How does an antibody grip a surface that mixes greasy side chains, charges of both signs and exposed backbone? This site on a DUF6957 family protein from Pseudoalteromonas poses that problem, with tryptophan, methionine, histidine, arginine and acidic residues spread over helix and loop.

Target sequence: MKHNPFVASHFLLNGESVGLGCKDNSWHKLMRFCGELDPNLPVNVVKDWLWVNVKFDAVGQKFGPSYLIWSNNVIWSHDELPNVRSKLFVKCHKRCVFEAEDGFYILVGDGRLQDMRLIF

Starting antibody Fv: VH: QVQLQQSGPELEKPGASVKISCKASGYDFTKRFMNWVKQSHGKSLEWIGLILPEFDDPSYNQKFRGKATLTVDKSSSTAYMDLLSLTSEDSAVYFCARFVGHTGSFLYWGSGTPVTVSS VL: DIELTQSPAIMSASPGEKVTMTCSASSSRYYMHWYQQKSGTSPKRWIYDISNLASGVPGRFSGSGSGNSYSLTISSVEAEDDATYYCQQAGLYYSTFGSGTKVEIK

Here is the predicted structure of the unmutated complex.
Amino acid sequence: MKHNPFVASHFLLNGESVGLGCKDNSWHKLMRFCGELDPNLPVNVVKDWLWVNVKFDAVGQKFGPSYLIWSNNVIWSHDELPNVRSKLFVKCHKRCVFEAEDGFYILVGDGRLQDMRLIF
Amino acid sequence: QVQLQQSGPELEKPGASVKISCKASGYDFTKRFMNWVKQSHGKSLEWIGLILPEFDDPSYNQKFRGKATLTVDKSSSTAYMDLLSLTSEDSAVYFCARFVGHTGSFLYWGSGTPVTVSS
Amino acid sequence: DIELTQSPAIMSASPGEKVTMTCSASSSRYYMHWYQQKSGTSPKRWIYDISNLASGVPGRFSGSGSGNSYSLTISSVEAEDDATYYCQQAGLYYSTFGSGTKVEIK
Repeated sequence: MKHNPFVASHFLLNGESVGLGCKDNSWHKLMRFCGELDPNLPVNVVKDWLWVNVKFDAVGQKFGPSYLIWSNNVIWSHDELPNVRSKLFVKCHKRCVFEAEDGFYILVGDGRLQDMRLIF
Repeated sequence: QVQLQQSGPELEKPGASVKISCKASGYDFTKRFMNWVKQSHGKSLEWIGLILPEFDDPSYNQKFRGKATLTVDKSSSTAYMDLLSLTSEDSAVYFCARFVGHTGSFLYWGSGTPVTVSS
Repeated sequence: DIELTQSPAIMSASPGEKVTMTCSASSSRYYMHWYQQKSGTSPKRWIYDISNLASGVPGRFSGSGSGNSYSLTISSVEAEDDATYYCQQAGLYYSTFGSGTKVEIK
């Protein structure tokens, strides 16, 4: 499991606390909120999550935020997956719902900042 | 193998209450919504509501608020529906069902519990 | 509230005929699903997410549509297709069903 250098580099860093997230006893209500926003997107509920800051090595252009959510502690997901890796950030709601291109990620408890480099 | 085993037929008088059950097996009962659906004779299917067993937290179709009460027993992997203040309009077959995926299609259905309310 | 209007309510077909039924939705926000139900049995998931056939569903079935209008088509009906077909729109915390289309095979 070493043909994906992005995955390996992310597990080695301990970042700063993000200071976002919801309490354990509130995430089921946030699932309803996600369904009201977009009923066609899957919902994932995660703990011990990483807020991944995606950086580009060789581009001299100004970019907006490029964030992902990664977690190996999935409390709930439609497919009972043991871990999740989101696609790109769209918006954060209520300081604890990370909307990504592929779905919603409800962030339980605090998480850690991580850096990731994309190689072109 | 996912299975939903429902309790048997019920015959009740108007004004009574009835409790029907749906025992789940083959998956993690606490982590998946259990849904209930009504089918009156010769009529369409009506979604009653759902419950997420981990939190014992039901959500109801407005039409069934005050009529249906959804509960679970996590230790036996069993969902329950109580129907209150029965009338002849409550006579129907009641299904438990579990959707799969995020779009809410019901892949797994119980066999149905007929409830007949007679004077 | 989401409303689903299925038509026709009843149709007859001979084996080999093409059959199409429709489901009109008041909302375009939700996926459309279809169920087959034979008398005395539970509904069976038939088509999900508009056009995906459920496991074991014969290839003569297809689903299509977008926005507010969806259809189920049987390209060449067979005797075993005699059933009632229901459309459904749903999300995580919501579900509603159409009134059904009864298909009678002669």

Nothing here is measured: every structure and every effect on binding is a computed prediction. Antibody residues are marked HC (heavy chain) or LC (light chain), and unmarked residues belong to the target. Numbering runs sequentially along each chain rather than following an antibody scheme. Each mutant is made from, and compared with, the baseline, meaning the best design so far.

## Mutant 1: HC 33 and LC 29

Q: What does HC Phe33His/LC Arg29Glu do?

A: It is predicted to weaken binding. In CDR-H1, HC Phe33 rests against Met31 and Trp76, which the more polar histidine only grazes. In CDR-L1, LC Arg29 hydrogen-bonds to the backbone of Glu36 and Leu37 and lies against Pro39. Glutamate loses these contacts, keeping only the bond from its own backbone to Asn40. Either swap could account for the setback.

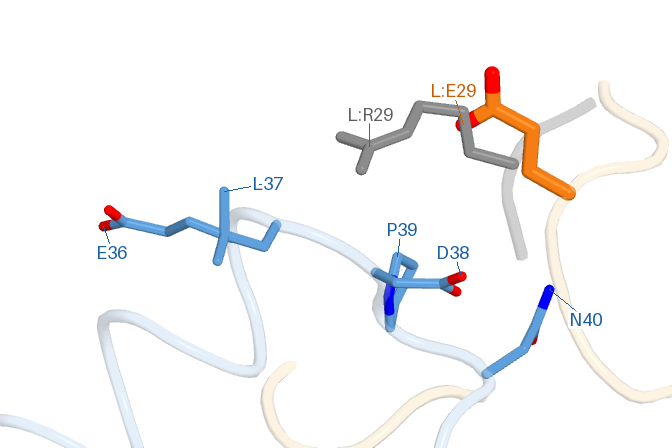
LC Arg29Glu beside target residues Glu36 to Asn40, with the old side chain gray, the new one orange and the target blue. These views use one predicted model apiece and draw its polar contacts as dashes; some don't hold up in repeat predictions, and the text doesn't count them.

## Mutant 2: LC 91

Q: How does LC Gly91Leu, in CDR-L3, fare?

A: This mutant is expected to be a much weaker binder. The glycine just brushes Pro39, and with leucine there the complex cannot be modelled reliably. A large, branched side chain may not fit the space available.

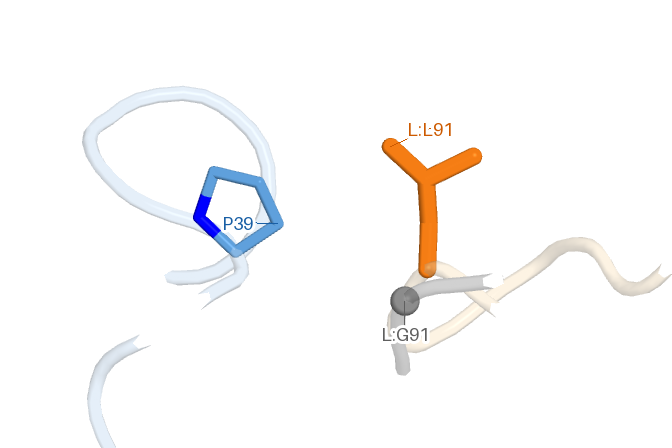
LC Gly91Leu next to target Pro39.

## Mutant 3: HC 33

Q: What follows from HC Phe33Ser?

A: Binding is predicted to weaken sharply, and no dependable binding geometry emerges. Serine is small and polar, so it probably cannot replace the nonpolar surface that the phenyl ring offers Met31 and Trp76.

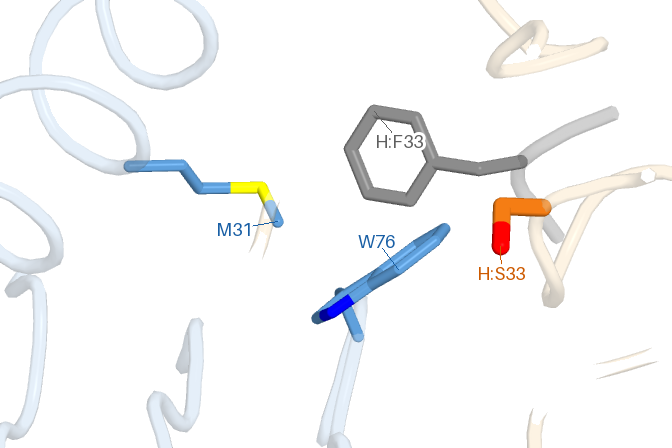
HC Phe33Ser with target Met31 and Trp76.

## Mutant 4: LC 92

Q: What is the effect of LC Leu92Glu, in CDR-L3?

A: The swap is predicted to weaken binding greatly. Leucine sits against Met31, while the glutamate mutant's placement is too uncertain to read contacts from. A likely cause is the cost of stripping water from a carboxylate beside a nonpolar side chain.

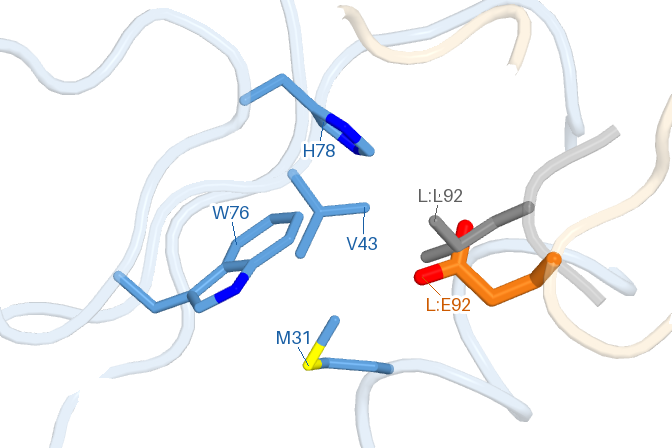
LC Leu92Glu among target Met31, Val43, Trp76 and His78.

## Mutant 5: HC 32 and LC 93

Q: How does HC Arg32Leu/LC Tyr93Arg compare with the baseline?

A: A far weaker binder is expected. HC Arg32 forms a salt bridge with Glu80 and hydrogen-bonds to the backbone of Ser77 and His78, none of which a leucine side chain can do. LC Tyr93 bonds to the backbone of His28 and leans on Met31 and the target's Arg32, so an arginine here could meet a like charge. The mutant has no trustworthy modelled arrangement, and the two effects cannot be separated.

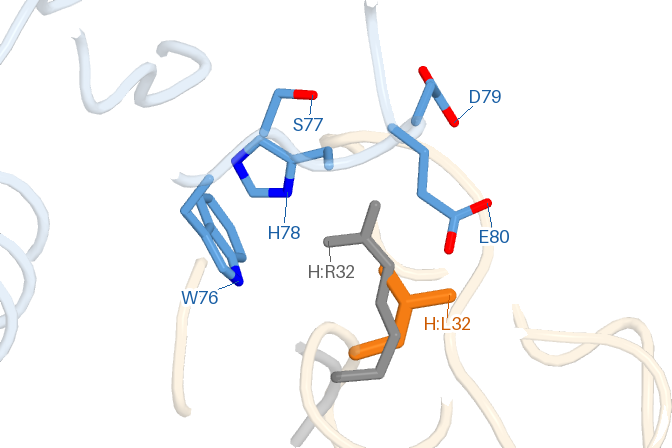
HC Arg32Leu alongside target residues Trp76 to Glu80.

## Mutant 6: HC 101

Q: What happens with HC Gly101Leu, in CDR-H3?

A: Predicted binding weakens severely, leaving the antibody's position uncertain. The glycine's backbone hydrogen-bonds to His78. That close approach may depend on having no side chain, or on backbone angles that glycine adopts more easily than other residues.

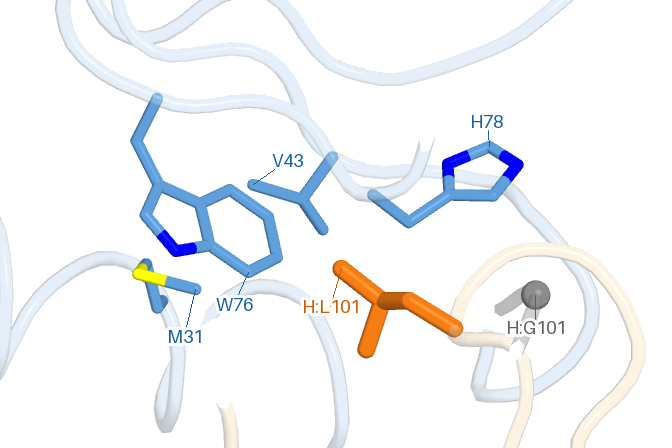
HC Gly101Leu with target Met31, Val43, Trp76 and His78.

## Mutant 7: LC 29 and LC 93

Q: What comes of LC Arg29Asp/LC Tyr93Met?

A: The pair is predicted to weaken binding by a wide margin. Without a reliable model of the complex, the explanation rests on the old contacts. Aspartate cannot donate the hydrogen bonds that arginine gives the backbone of Glu36 and Leu37, and methionine lacks the hydroxyl with which tyrosine reaches the backbone of His28. Either loss, or both, may matter.

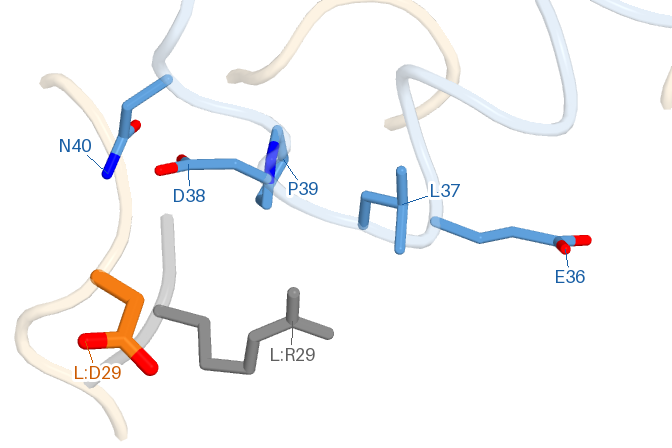
LC Arg29Asp near target residues Glu36 to Asn40.

## Mutant 8: LC 29

Q: What does LC Arg29Ser do on its own?

A: It is expected to give a weaker binder. Serine keeps the backbone bond to Asn40 but gives up the contacts with Glu36, Leu37 and Pro39. Elsewhere, some contacts lapse and others form, including a salt bridge from HC Asp57 to target Arg32. Since a neutral replacement also falls short, the arginine's reach and hydrogen-bond donors appear valuable in themselves.

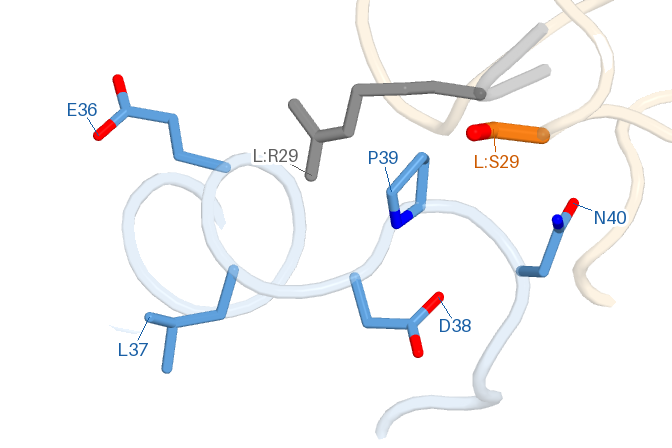
LC Arg29Ser with target residues Glu36 to Asn40.

## Mutant 9: HC 52 and LC 91

Q: How does HC Leu52Phe/LC Gly91Ser fare?

A: It is predicted to strengthen binding, and both swaps enter the baseline. In CDR-H2, HC Leu52 touches only Trp27, whereas phenylalanine reaches both Trp27 and Trp76, a plausible role for a broad aromatic ring. LC Ser91 settles against Pro39, which glycine scarcely met. Set beside the leucine result, this suggests that LC 91 has room for a small side chain only. How the gain divides between the swaps is unknown.

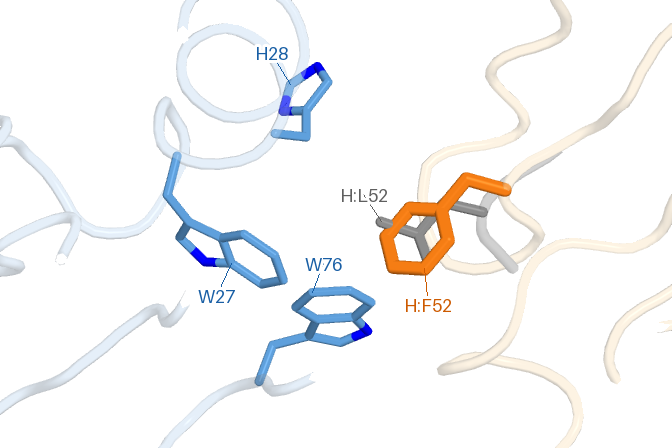
HC Leu52Phe with target Trp27, His28 and Trp76.

## Mutant 10: HC 31 and LC 29

Q: What is the effect of HC Lys31Trp/LC Arg29Leu?

A: This mutant is expected to bind far more weakly, and its docking is unresolved. In the baseline, HC Lys31 lies along Trp76 and bonds to it through its own backbone, an arrangement that a bulky indole might disturb. Leucine at LC 29 cannot supply the arginine's hydrogen bond to the backbone of Leu37. Neither swap can be singled out.

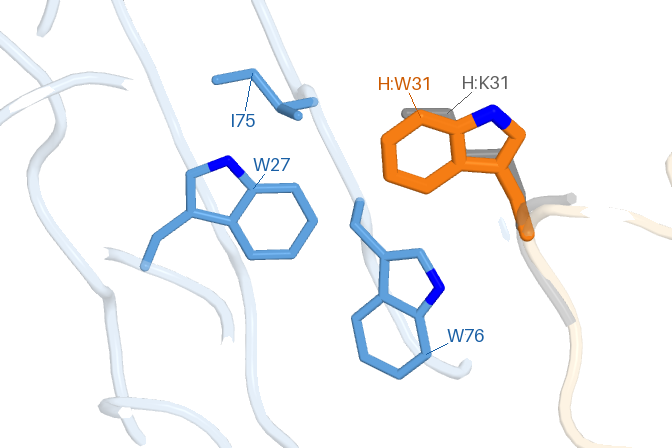
HC Lys31Trp beside target Trp27, Ile75 and Trp76.

## Mutant 11: HC 58

Q: What follows from HC Pro58Leu, in CDR-H2?

A: Binding is predicted to strengthen, so the swap is carried forward. Proline makes only glancing contact with target Arg32, while the leucine's backbone hydrogen-bonds to it. Because the new bond uses the main chain, the benefit probably comes from releasing the constraint of the proline ring.

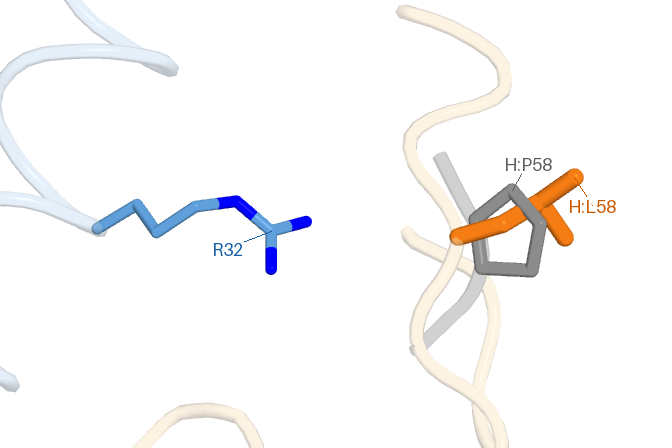
HC Pro58Leu next to target Arg32.

## Mutant 12: HC 31 and HC 55

Q: How does HC Lys31Tyr/HC Phe55Val compare with the baseline?

A: It is expected to be a weaker binder. Tyrosine preserves the lysine's contacts with Trp76 and also reaches Trp27. However, HC Phe55 covers both Trp27 and His28, and valine retains only His28. Losing that ring may outweigh what the tyrosine adds, though the paired swaps cannot establish this.

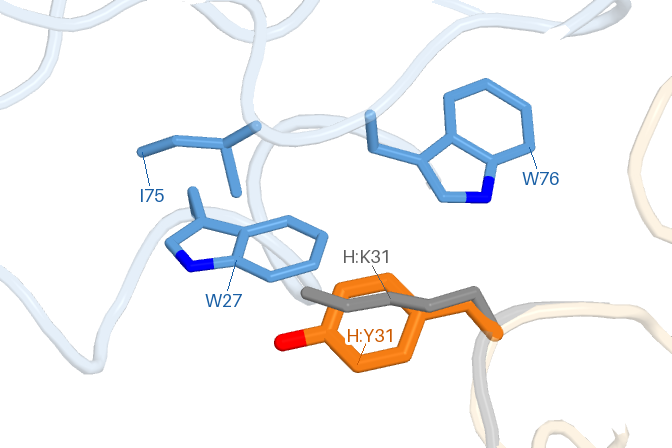
HC Lys31Tyr with target Trp27, Ile75 and Trp76.

## Mutant 13: HC 58

Q: What happens with HC Leu58Thr?

A: Predicted binding is essentially unchanged, and the baseline keeps leucine. Threonine makes the same backbone bond to target Arg32, while HC Phe52 picks up contact with His28 and Met31 to no evident benefit. That such different side chains perform alike supports the idea that removing proline is what counts.

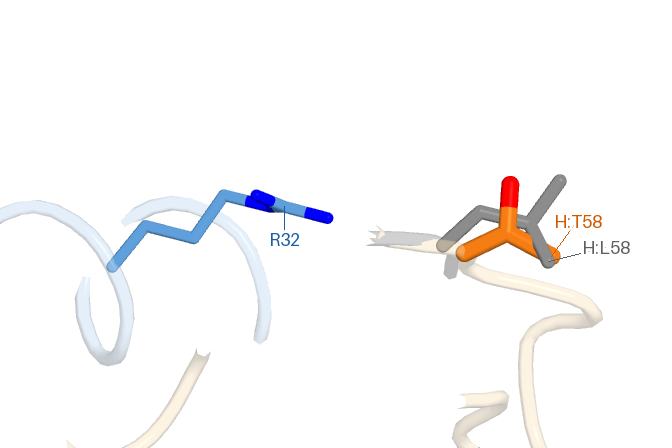
HC Leu58Thr beside target Arg32.

## Mutant 14: HC 99 and LC 31

Q: What comes of HC Phe99Pro/LC Tyr31Ile?

A: A stronger binder is expected, and both swaps join the baseline. In CDR-L1, isoleucine nestles against Asn40, which the tyrosine only skims. HC 99, in CDR-H3, has no lasting contact with the target as either residue, so any effect is presumably indirect, perhaps through loop shape. Elsewhere, HC Ser59 gains a hydrogen bond to target Arg32, and LC Leu92 shifts from Met31 to Trp76 and His78. The credit cannot be assigned to one swap.

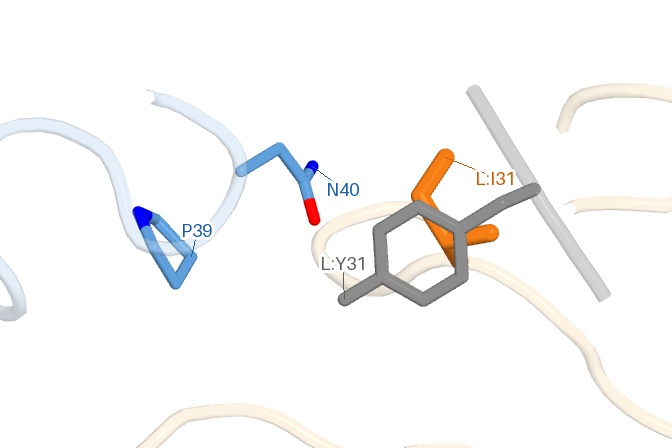
LC Tyr31Ile with target Pro39 and Asn40.

## Mutant 15: HC 55

Q: What does HC Phe55Leu do?

A: The swap is predicted to weaken binding. Like valine, leucine stays on His28 but loses Trp27. Other contacts slip too, including the bond from HC Gly101 to His78, and HC Asp28 comes close to the similarly charged Glu80. This single swap suggests that a nonpolar side chain is not enough here, and that spanning Trp27 and His28 takes the ring's length and flat face.

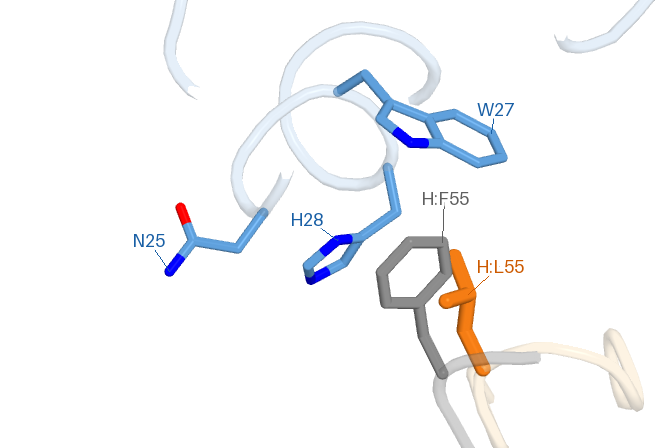
HC Phe55Leu near target Asn25, Trp27 and His28.

## Mutant 16: LC 29

Q: How does LC Arg29Ile fare?

A: Weaker binding is predicted. In this baseline the arginine hydrogen-bonds to the backbone of Gly35 and Glu36, rests on Pro39 and bonds through its own backbone to Asn40. Isoleucine holds no consistent contact, and HC His102 also lets go of Asn40 and Leu41. Backbone carbonyls near the end of a helix suit a positively charged donor, which may explain why no acidic, small or nonpolar replacement tried here matches arginine.

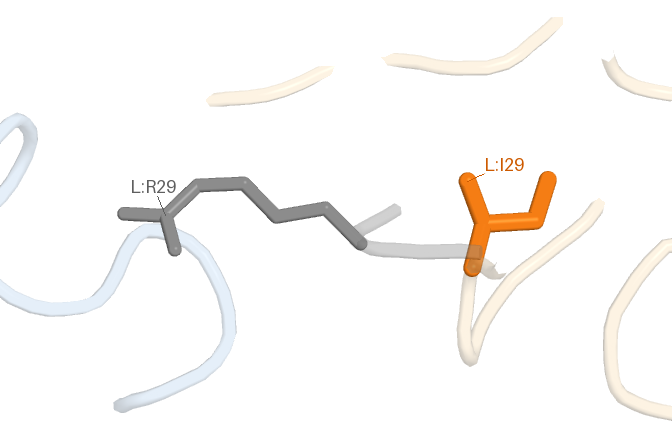
LC Arg29Ile, with the old binder overlaid on the new pose and no target residue near enough to draw.

## What the target asks of a binder

The best design overall is mutant 14, which carries HC Leu52Phe/HC Pro58Leu/HC Phe99Pro/LC Tyr31Ile/LC Gly91Ser. It is expected to be a far stronger binder than the starting antibody, and its interface is modelled with confidence.

Final sequence: VH: QVQLQQSGPELEKPGASVKISCKASGYDFTKRFMNWVKQSHGKSLEWIGLIFPEFDDLSYNQKFRGKATLTVDKSSSTAYMDLLSLTSEDSAVYFCARPVGHTGSFLYWGSGTPVTVSS VL: DIELTQSPAIMSASPGEKVTMTCSASSSRYIMHWYQQKSGTSPKRWIYDISNLASGVPGRFSGSGSGNSYSLTISSVEAEDDATYYCQQASLYYSTFGSGTKVEIK

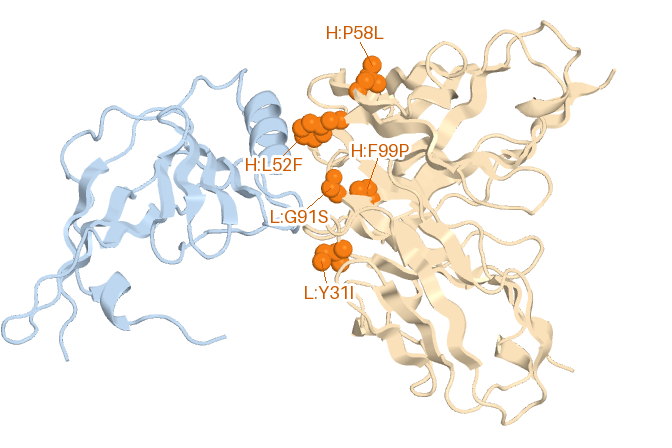
The whole final complex, with the target pale blue, the binder pale orange and the side chains that differ from the start as orange spheres.

The predictions favor aromatic and nonpolar cover for the patch around Trp27, Met31 and Trp76. HC Phe33 meets Met31, HC Phe52 spans the tryptophans, HC Phe55 covers Trp27 and His28, and LC Leu92 lies on Trp76 and His78. LC Tyr93 extends this cover to Met31 and target Arg32.

Around that patch, they favor long hydrogen-bond donors facing the target's backbone: LC Arg29 at the helix end, and HC Arg32 at Ser77, where it also pairs with Glu80. Apparently tight spots call for small residues, with glycine at HC 101 and serine at LC 91. At HC 58, leucine or threonine lets the backbone engage target Arg32. LC Ile31 and HC Pro99 are supported only as a pair, as are HC Phe52 and LC Ser91.

The predictions argue against removing the phenyl rings at HC 33 and HC 55, putting an acid at LC 92, adding leucine-sized bulk at HC 101 or LC 91, and giving up the arginine at LC 29.